The target is a protein tyrosine phosphatase from an unclassified Geomicrobium, or possibly one domain of that protein. The binder is a helical miniprotein of 66 residues.

Target sequence: MVAVLFVCLGNICRSPMAEAIFRSQVSEAGLLNEVDIDSAGTGHWHIGKPAHDGTLGLLKQKQIAHDDLIARQVTRDDLKKYDLVIAMDEQNFSDLQNMRKVEDDVEISLLLDYLPEQRDKNVPDPYFTGDFEEVYALISESCENLLADVRNRWLVS

Starting binder sequence: SFLDNLNPIDRYFMRALIINLKKKLRGAKGDEDRRAIREVFLKKLREFMPDEDPEYVEEIMDYLMQ

The predicted pose of the binder on its target:
């Protein structure tokens, strides 16, 4: 069992999209009993709200399950419970590292580190840009490579 | 300044808002375009500070449009 948490700023656009996409990929691989998946945000403004209509509309269009995507804030407890915490941009990564303590076993990475040829390691924030298709493309490909890494390093047998 | 009084997370949000507002305004084709852009970003600003006086939020928006 491996626990994966996706983190962006608001938890209504990028990280819930990543959660839903990755869950779909894990399901298609037959690994739902092996991987726990969630998302959270570094900011507080959207706590309790559903994912952004742009994210939900895109997930519906791609026929990806999108039930129960409700915004929440990332906590210290998350850094104790999750094995992999995946930041959507460099500021998210920095904020998570500042929350981290030496006793935490968590691995914190940038999502776009899973696209080594991608020079900009920041997933654009469609809350401001409006471009959800661009974000989907980056997240979907990155998550395929993340799943391969999870299988190789965490899921033995 | 307004940004200097914000905690780091709120400041990141506002910095991202301002950067993207400036990008949209550079592409604007006249006053009608600028008004449409203002309305989109005013809604985002209201979501950022939902308990704030609406007239004060309008003043901040107008400041950012300059």
């Amino acid at each position: 069992m491996v626990a994966v948490l996706f983190v962006c700023l608001g938890n209504i656009c990028r990280s819930p999209m990543a959660e839903a996409i990755f869950r779909s990929q894990v399901s298609e691989a037959g690994l739902l009993n092996e991987v726990d998946i969630d998302s959270a945000g570094t900011g507080h403004w959207h706590i309790g709200k559903p994912a952004h209509d742009g994210t939900l509309g895109l997930l519906k269009q791609k026929q990806i399950a999108h039930d129960d995507l409700i915004a929440r804030q990332v906590t210290r407890d998350d850094l104790k419970k999750y094995d992999l915490v995946i930041a959507m941009d460099e500021q998210n990564f920095s904020d998570l590292q500042n929350m981290r303590k030496v006793e935490d076993d968590v691995e914190i990475s940038l999502l776009l580190d899973y696209l080594p040829e991608q020079r900009d390691k920041n997933v654009p924030d469609p809350y401001f840009t409006g471009d959800f298709e661009e974000v989907y493309a980056l997240i979907s490909e990155s998550c395929e490579n993340l799943l391969a890494d999870v299988r190789n390093r965490w899921l033995v047998s | 300044s307004f940004l200097d009084n914000l905690n780091p997370i709120d400041r990141y949000f506002m910095r991202a808002l301002i950067i993207n507002l400036k990008k949209k305004l550079r592409g604007a084709k006249g006053d009608e375009d600028r008004r449409a852009i203002r309305e989109v970003f005013l809604k985002k600003l209201r979501e950022f500070m939902p308990d704030e006086d609406p007239e004060y939020v309008e003043e901040i928006m107008d400041y950012l449009m300059q």

The site combines the target's loop residues L9, T42, G43, H44, W45, H46 and K49 with its helical residues Q91, D95, Y127, F128 and T129. Each candidate makes one swap in the parent, the best binder so far, and is compared with it. All structures, and all judgments of whether binding rises, falls or holds, are computed rather than measured.

## Candidate 1

What consequence is Y12E predicted to have for binding?

Result: Binding becomes stronger. In the binder's first helix, Y12 lies against target L9 and Q91 and hydrogen-bonds to D89. Glutamate gives up L9 and D89 but adds a hydrogen bond to Q91, which may outweigh the nearby like charge of target D95. The binder's I9 also takes over contact with target L9 from its F13. This candidate becomes the parent.

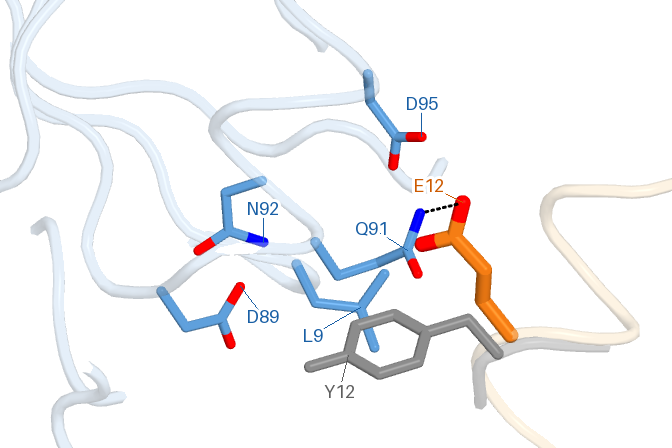
Y12E near target L9, D89, Q91 and D95, with the old side chain gray, the new one orange and target residues blue. Only one of the repeated predictions is pictured each time, with dashes for its possible hydrogen bonds; the text follows the consensus of the predictions, so the two can differ.

## Candidate 2

Is it true that E12H would leave binding unaffected?

Result: No, binding is predicted to drop. Histidine rests against target L9 and Q91, while neighboring contacts shift. It removes the like charge near D95 but also the hydrogen bond to Q91, suggesting that the bond matters more. The parent keeps E12.

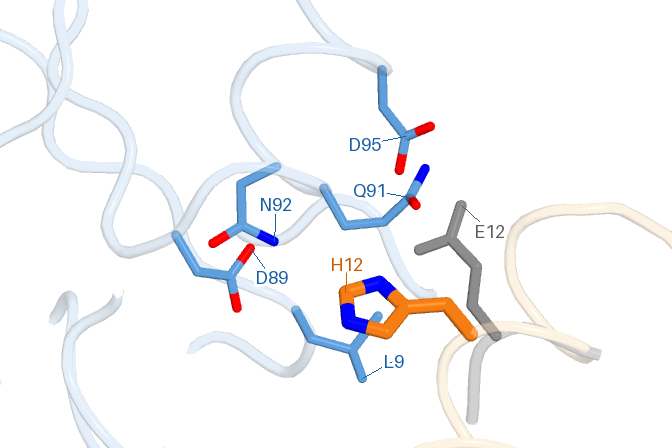
E12H beside target L9, Q91 and D95.

## Candidate 3

What is the expected affinity change for A36R?

Result: None to speak of. Neither alanine nor arginine makes lasting contact with the target from this spot in the binder's second helix, which probably explains the tolerance. The swap is not carried forward.

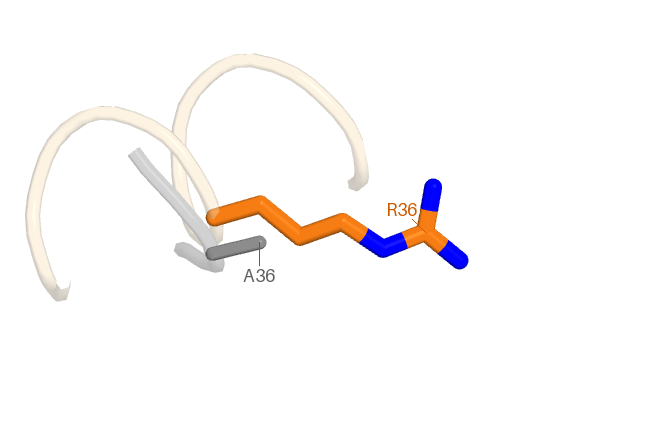
A36R, with no target residue near enough to draw.

## Candidate 4

How would you describe the predicted impact of E12R on binding?

Result: Strongly negative. Arginine still touches target Q91 and forms a salt bridge with D95, which looks attractive. However, the hydrogen bond to Q91 disappears, and binder I9 leaves target L9. Pairing charges apparently cannot replace glutamate's fit, so E12 stays.

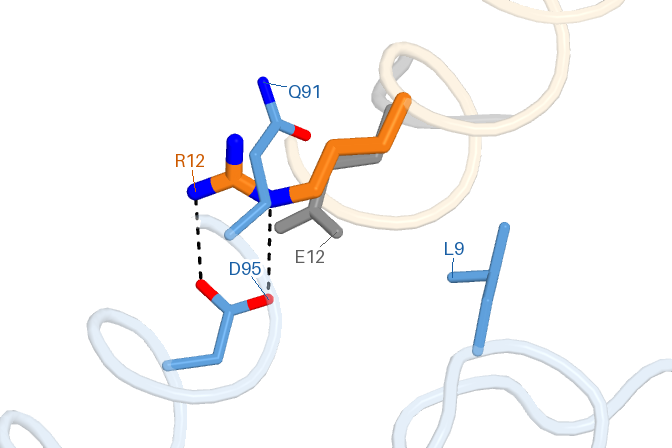
E12R with target L9, Q91 and D95.

## Candidate 5

What does I9F do to modelled binding?

Result: Binding becomes much weaker. In the binder's first helix, I9 nestles against target L9, T42, G43 and W45. Phenylalanine keeps T42 and W45 but trades the others for D95. A flat, bulky ring may suit this space poorly, though the contacts alone hardly explain so large a loss. I9 stays.

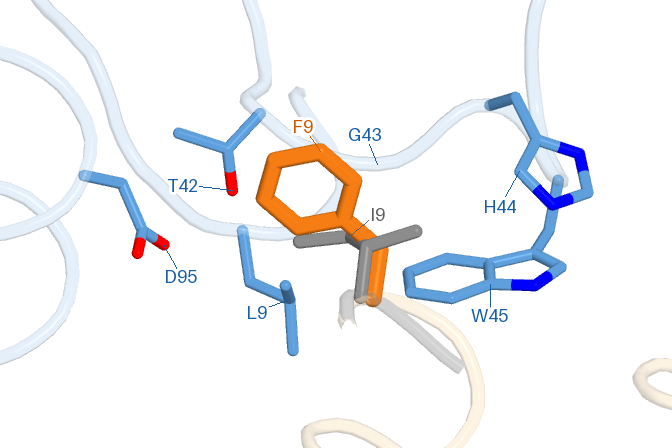
I9F among target L9, T42, G43, W45 and D95.

## Candidate 6

Would A16E leave predicted binding unaffected?

Result: Yes, essentially unaffected. Alanine and glutamate both touch target F128 from the binder's first helix. Presumably the base of the side chain supplies the contact, leaving the charge free to face water. The parent retains A16.

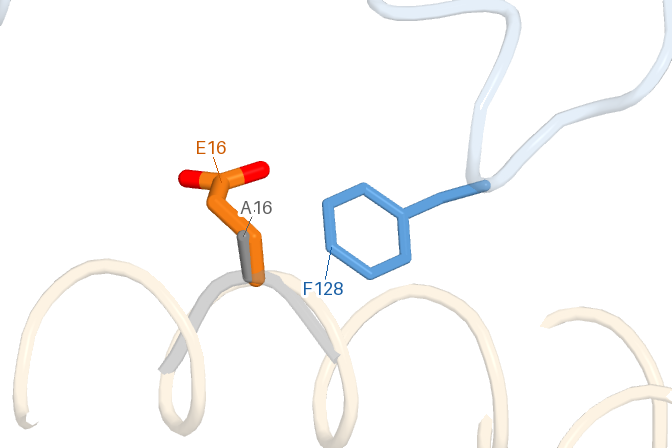
A16E next to target F128.

## Candidate 7

What affinity change is expected for F13W?

Result: A large decrease. F13, in the binder's first helix, sits against the target's aromatic W45, Y127 and F128. Tryptophan reaches the same residues, but binder D10 no longer lies snugly against W45. The larger ring may crowd a close fit. F13 is kept.

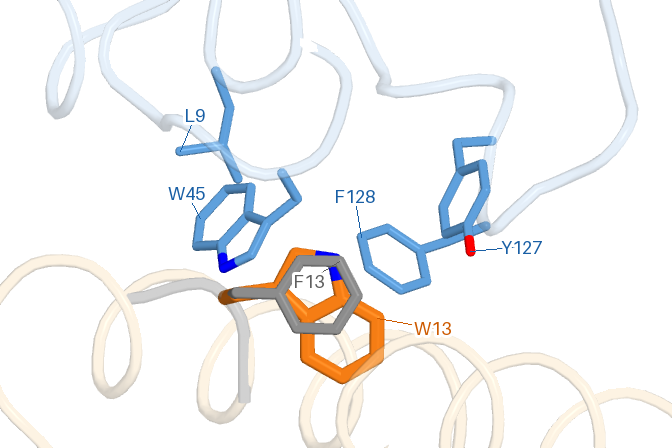
F13W among target W45, Y127 and F128.

## Candidate 8

How would you describe the modelled impact of L17D?

Result: Strongly negative. L17, also in the binder's first helix, makes hydrophobic contact with target F128. With aspartate, the complex cannot be modelled reliably, so its contacts are unknown. A short, charged side chain is probably a poor substitute beside that ring. L17 remains.

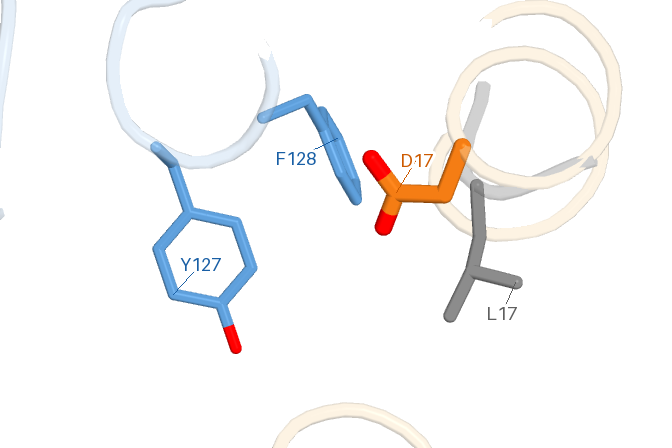
L17D laid onto the parent's pose, near target Y127 and F128.

## Candidate 9

What consequence does D10T have for computed binding?

Result: Binding becomes much weaker. From the binder's first helix, D10 hydrogen-bonds to target H44 and W45 and leans on W45. The threonine variant has no dependable placement on the target. Its hydroxyl may lack the reach and charge to stand in for a carboxylate. The swap is dropped.

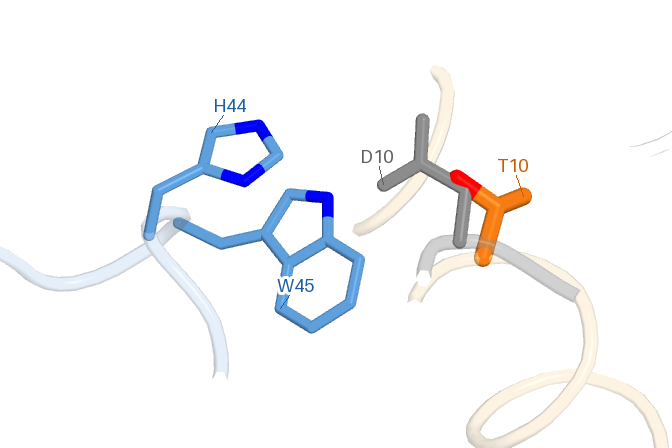
D10T beside target H44 and W45.

## Candidate 10

Is it true that I9P would leave binding unaffected?

Result: No, binding is predicted to fall sharply. Proline holds on to target T42 and W45 but loses G43 and L9, the latter now touched by binder E12. Binder K24 also loses its hydrogen bond to the target's T129 backbone. The compact, rigid ring may underfill the space or alter the helix. The parent is unchanged.

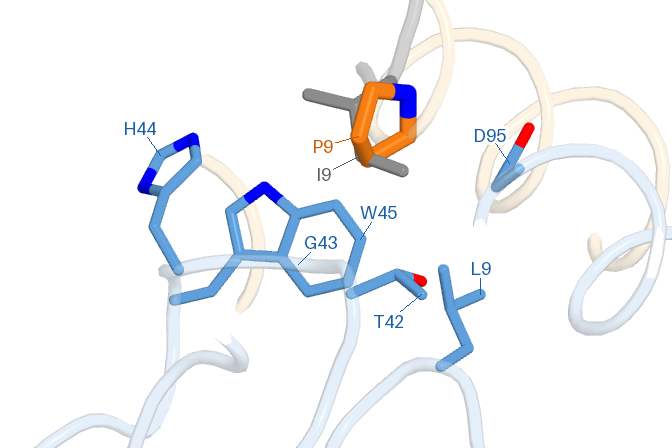
I9P with target L9, T42, G43 and W45.

## Candidate 11

What is the expected affinity change for F13T?

Result: A large decrease. The ring that meets target W45, Y127 and F128 gives way to a small polar group, and the binder's position becomes uncertain. Threonine likely covers too little of this aromatic surface. F13 stays.

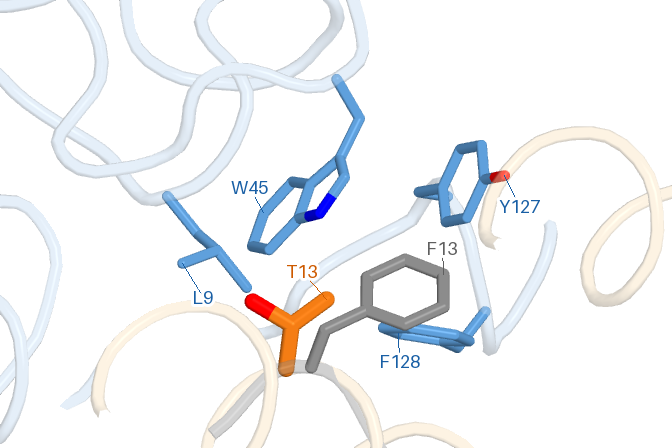
F13T superimposed on the parent's pose, with target W45, Y127 and F128.

## Candidate 12

How would you describe the predicted impact of M65A?

Result: Negligible, most likely. This position is near the binder's end, in its third helix, and neither residue steadily engages the target. Shortening the side chain seems to cost the interface nothing. The parent keeps M65.

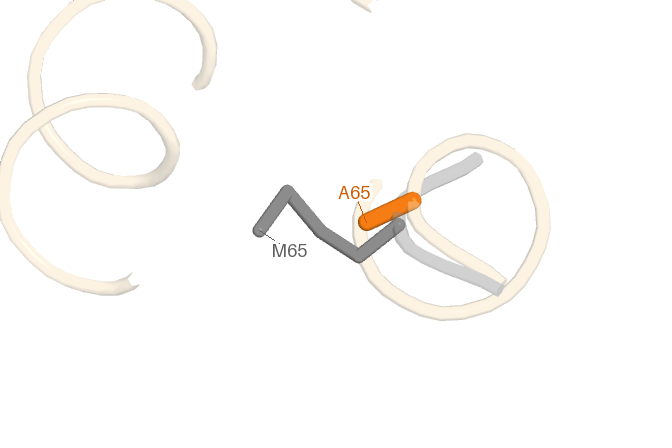
M65A, with no target residue close enough to show.

## Candidate 13

What consequence is F13A predicted to have for binding?

Result: Binding becomes much weaker. Alanine removes the ring facing target W45, Y127 and F128, and no trustworthy arrangement of the complex emerges. With tryptophan and threonine also faring badly, the site appears to need a hydrophobic group of about phenylalanine's size. The swap is discarded.

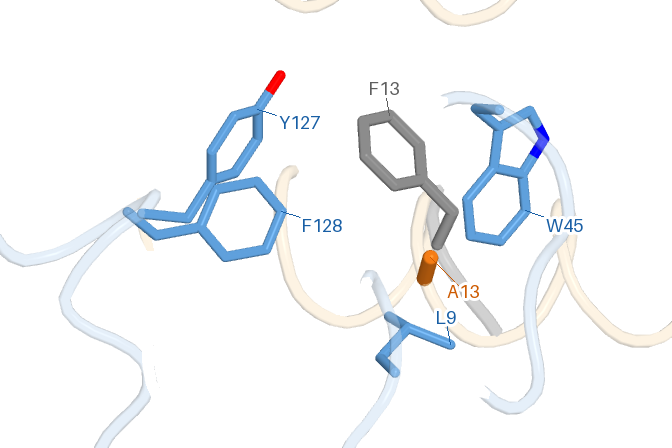
F13A placed on the parent's pose, facing target W45, Y127 and F128.

## Candidate 14

Would K24V leave modelled binding unaffected?

Result: No, binding would drop steeply. K24 extends from the binder's first helix to hydrogen-bond with the backbone of target T129. Valine is short, cannot make that bond and has no stable target contact. The lost reach may contribute, as may valine's lower preference for helices. K24 is retained.

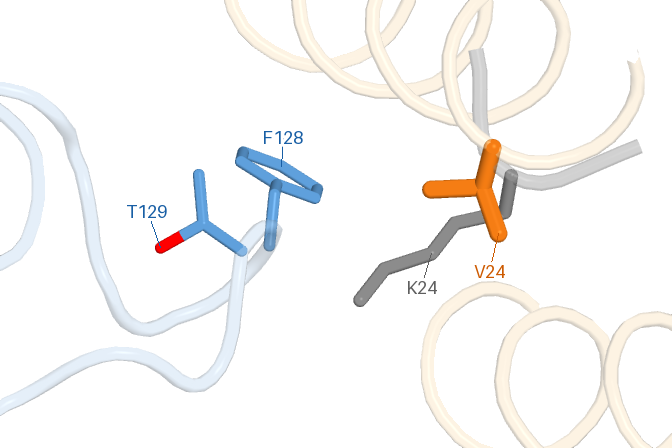
K24V near target F128 and T129.

## Candidate 15

What affinity change is expected for I9Q?

Result: A large decrease. Glutamine replaces the hydrocarbon lying against target L9, T42, G43 and W45, and the predicted complex becomes unreliable. Its polar amide may be costly to bury there. I9 remains.

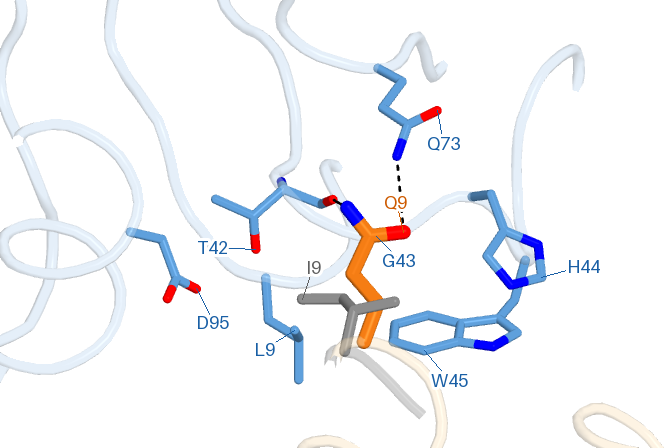
I9Q among target L9, T42, G43 and W45.

## Candidate 16

How would you describe the computed impact of D10M?

Result: Strongly negative. Methionine is longer than aspartate but is a poor hydrogen-bond partner for target H44 and W45, and this variant cannot be placed with any certainty. Together with threonine, it suggests that the carboxylate is important. The swap is not kept.

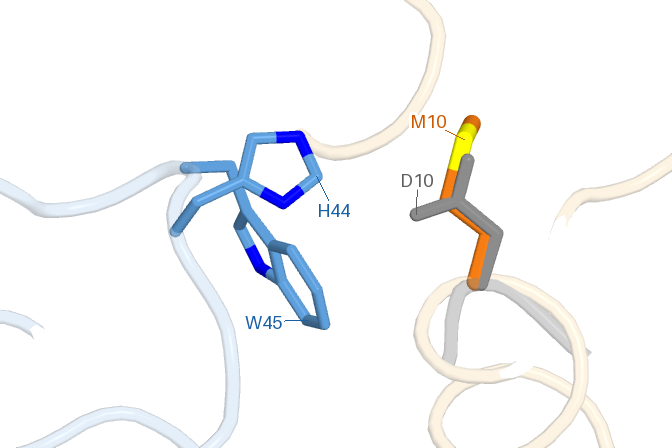
D10M next to target H44 and W45.

## Candidate 17

What does L17V do to predicted binding?

Result: Binding becomes much weaker. Valine still touches target F128, but binder I9 parts from target L9 and binder K24 from T129. The shorter, branched side chain may change how the helix sits, so hydrophobicity alone seems insufficient. L17 stays.

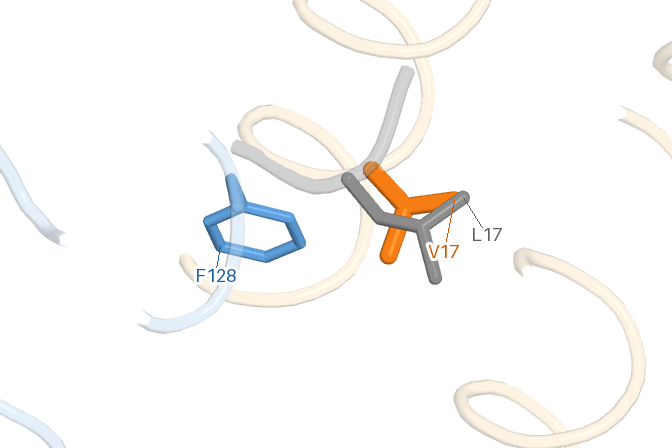
L17V against target F128.

## Candidate 18

Is it true that I9V would leave binding unaffected?

Result: No, binding is expected to drop. One carbon smaller, valine keeps target W45 but loses L9, T42 and G43. The decline is milder than with the other swaps here, perhaps because valine preserves isoleucine's branched, hydrophobic character. The parent keeps I9.

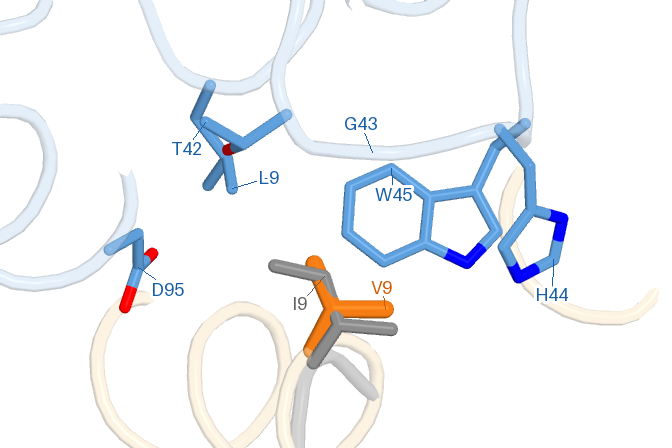
I9V with target L9, T42, G43 and W45.

## Candidate 19

What is the expected affinity change for D10E?

Result: An increase. Glutamate keeps the hydrogen bond to target H44 and now rests against both H44 and W45, though the hydrogen bond to W45 goes. The extra carbon may improve the fit while preserving the carboxylate. Binder I9 shifts from target L9 to D95, and binder F13 regains L9. The bond from binder K24 to target T129 also disappears, so its loss alone may not explain K24V. This candidate becomes the parent.

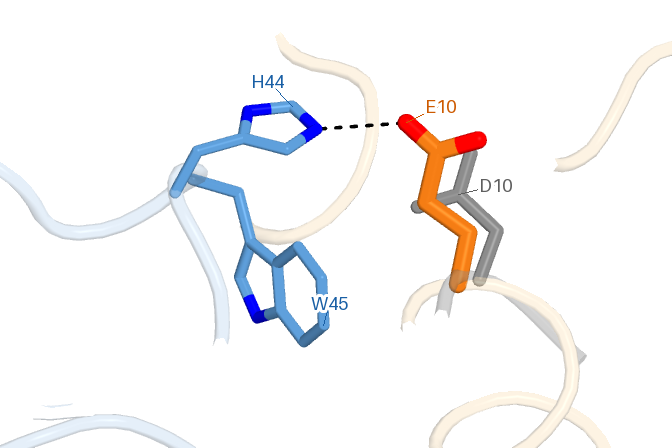
D10E beside target H44 and W45.

## The final design

The best design is D10E+Y12E. It is predicted to bind far better than the starting binder, and its interface is modelled with confidence.

Final binder sequence: SFLDNLNPIEREFMRALIINLKKKLRGAKGDEDRRAIREVFLKKLREFMPDEDPEYVEEIMDYLMQ

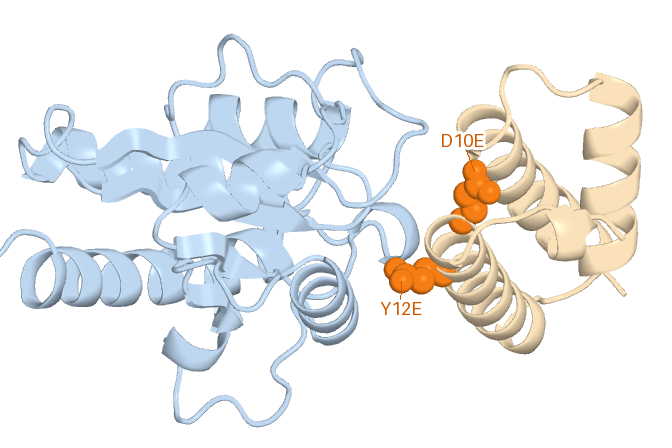
The whole final complex, with the target pale blue, the binder pale orange and the side chains changed from the start as orange spheres.

## What does this target want from a binder?

The predictions favor a first helix with closely fitted hydrophobic side chains: I9 against target T42 and W45, F13 among target L9, W45, Y127 and F128, and L17 against target F128. Larger, smaller or more polar replacements at these positions all lower predicted binding, wherever tried.

They also favor glutamate at binder positions 10 and 12, hydrogen-bonding to target H44 and Q91 respectively. They argue against threonine or methionine at 10, histidine or arginine at 12, and valine in place of lysine at 24. A salt bridge to target D95 is not enough to justify a swap.

Binder N20, K44, E47 and F48 add contacts with the target's aromatic residues, but their importance is untested. Binder positions 16, 36 and 65 tolerate the swaps tried, with no predicted gain.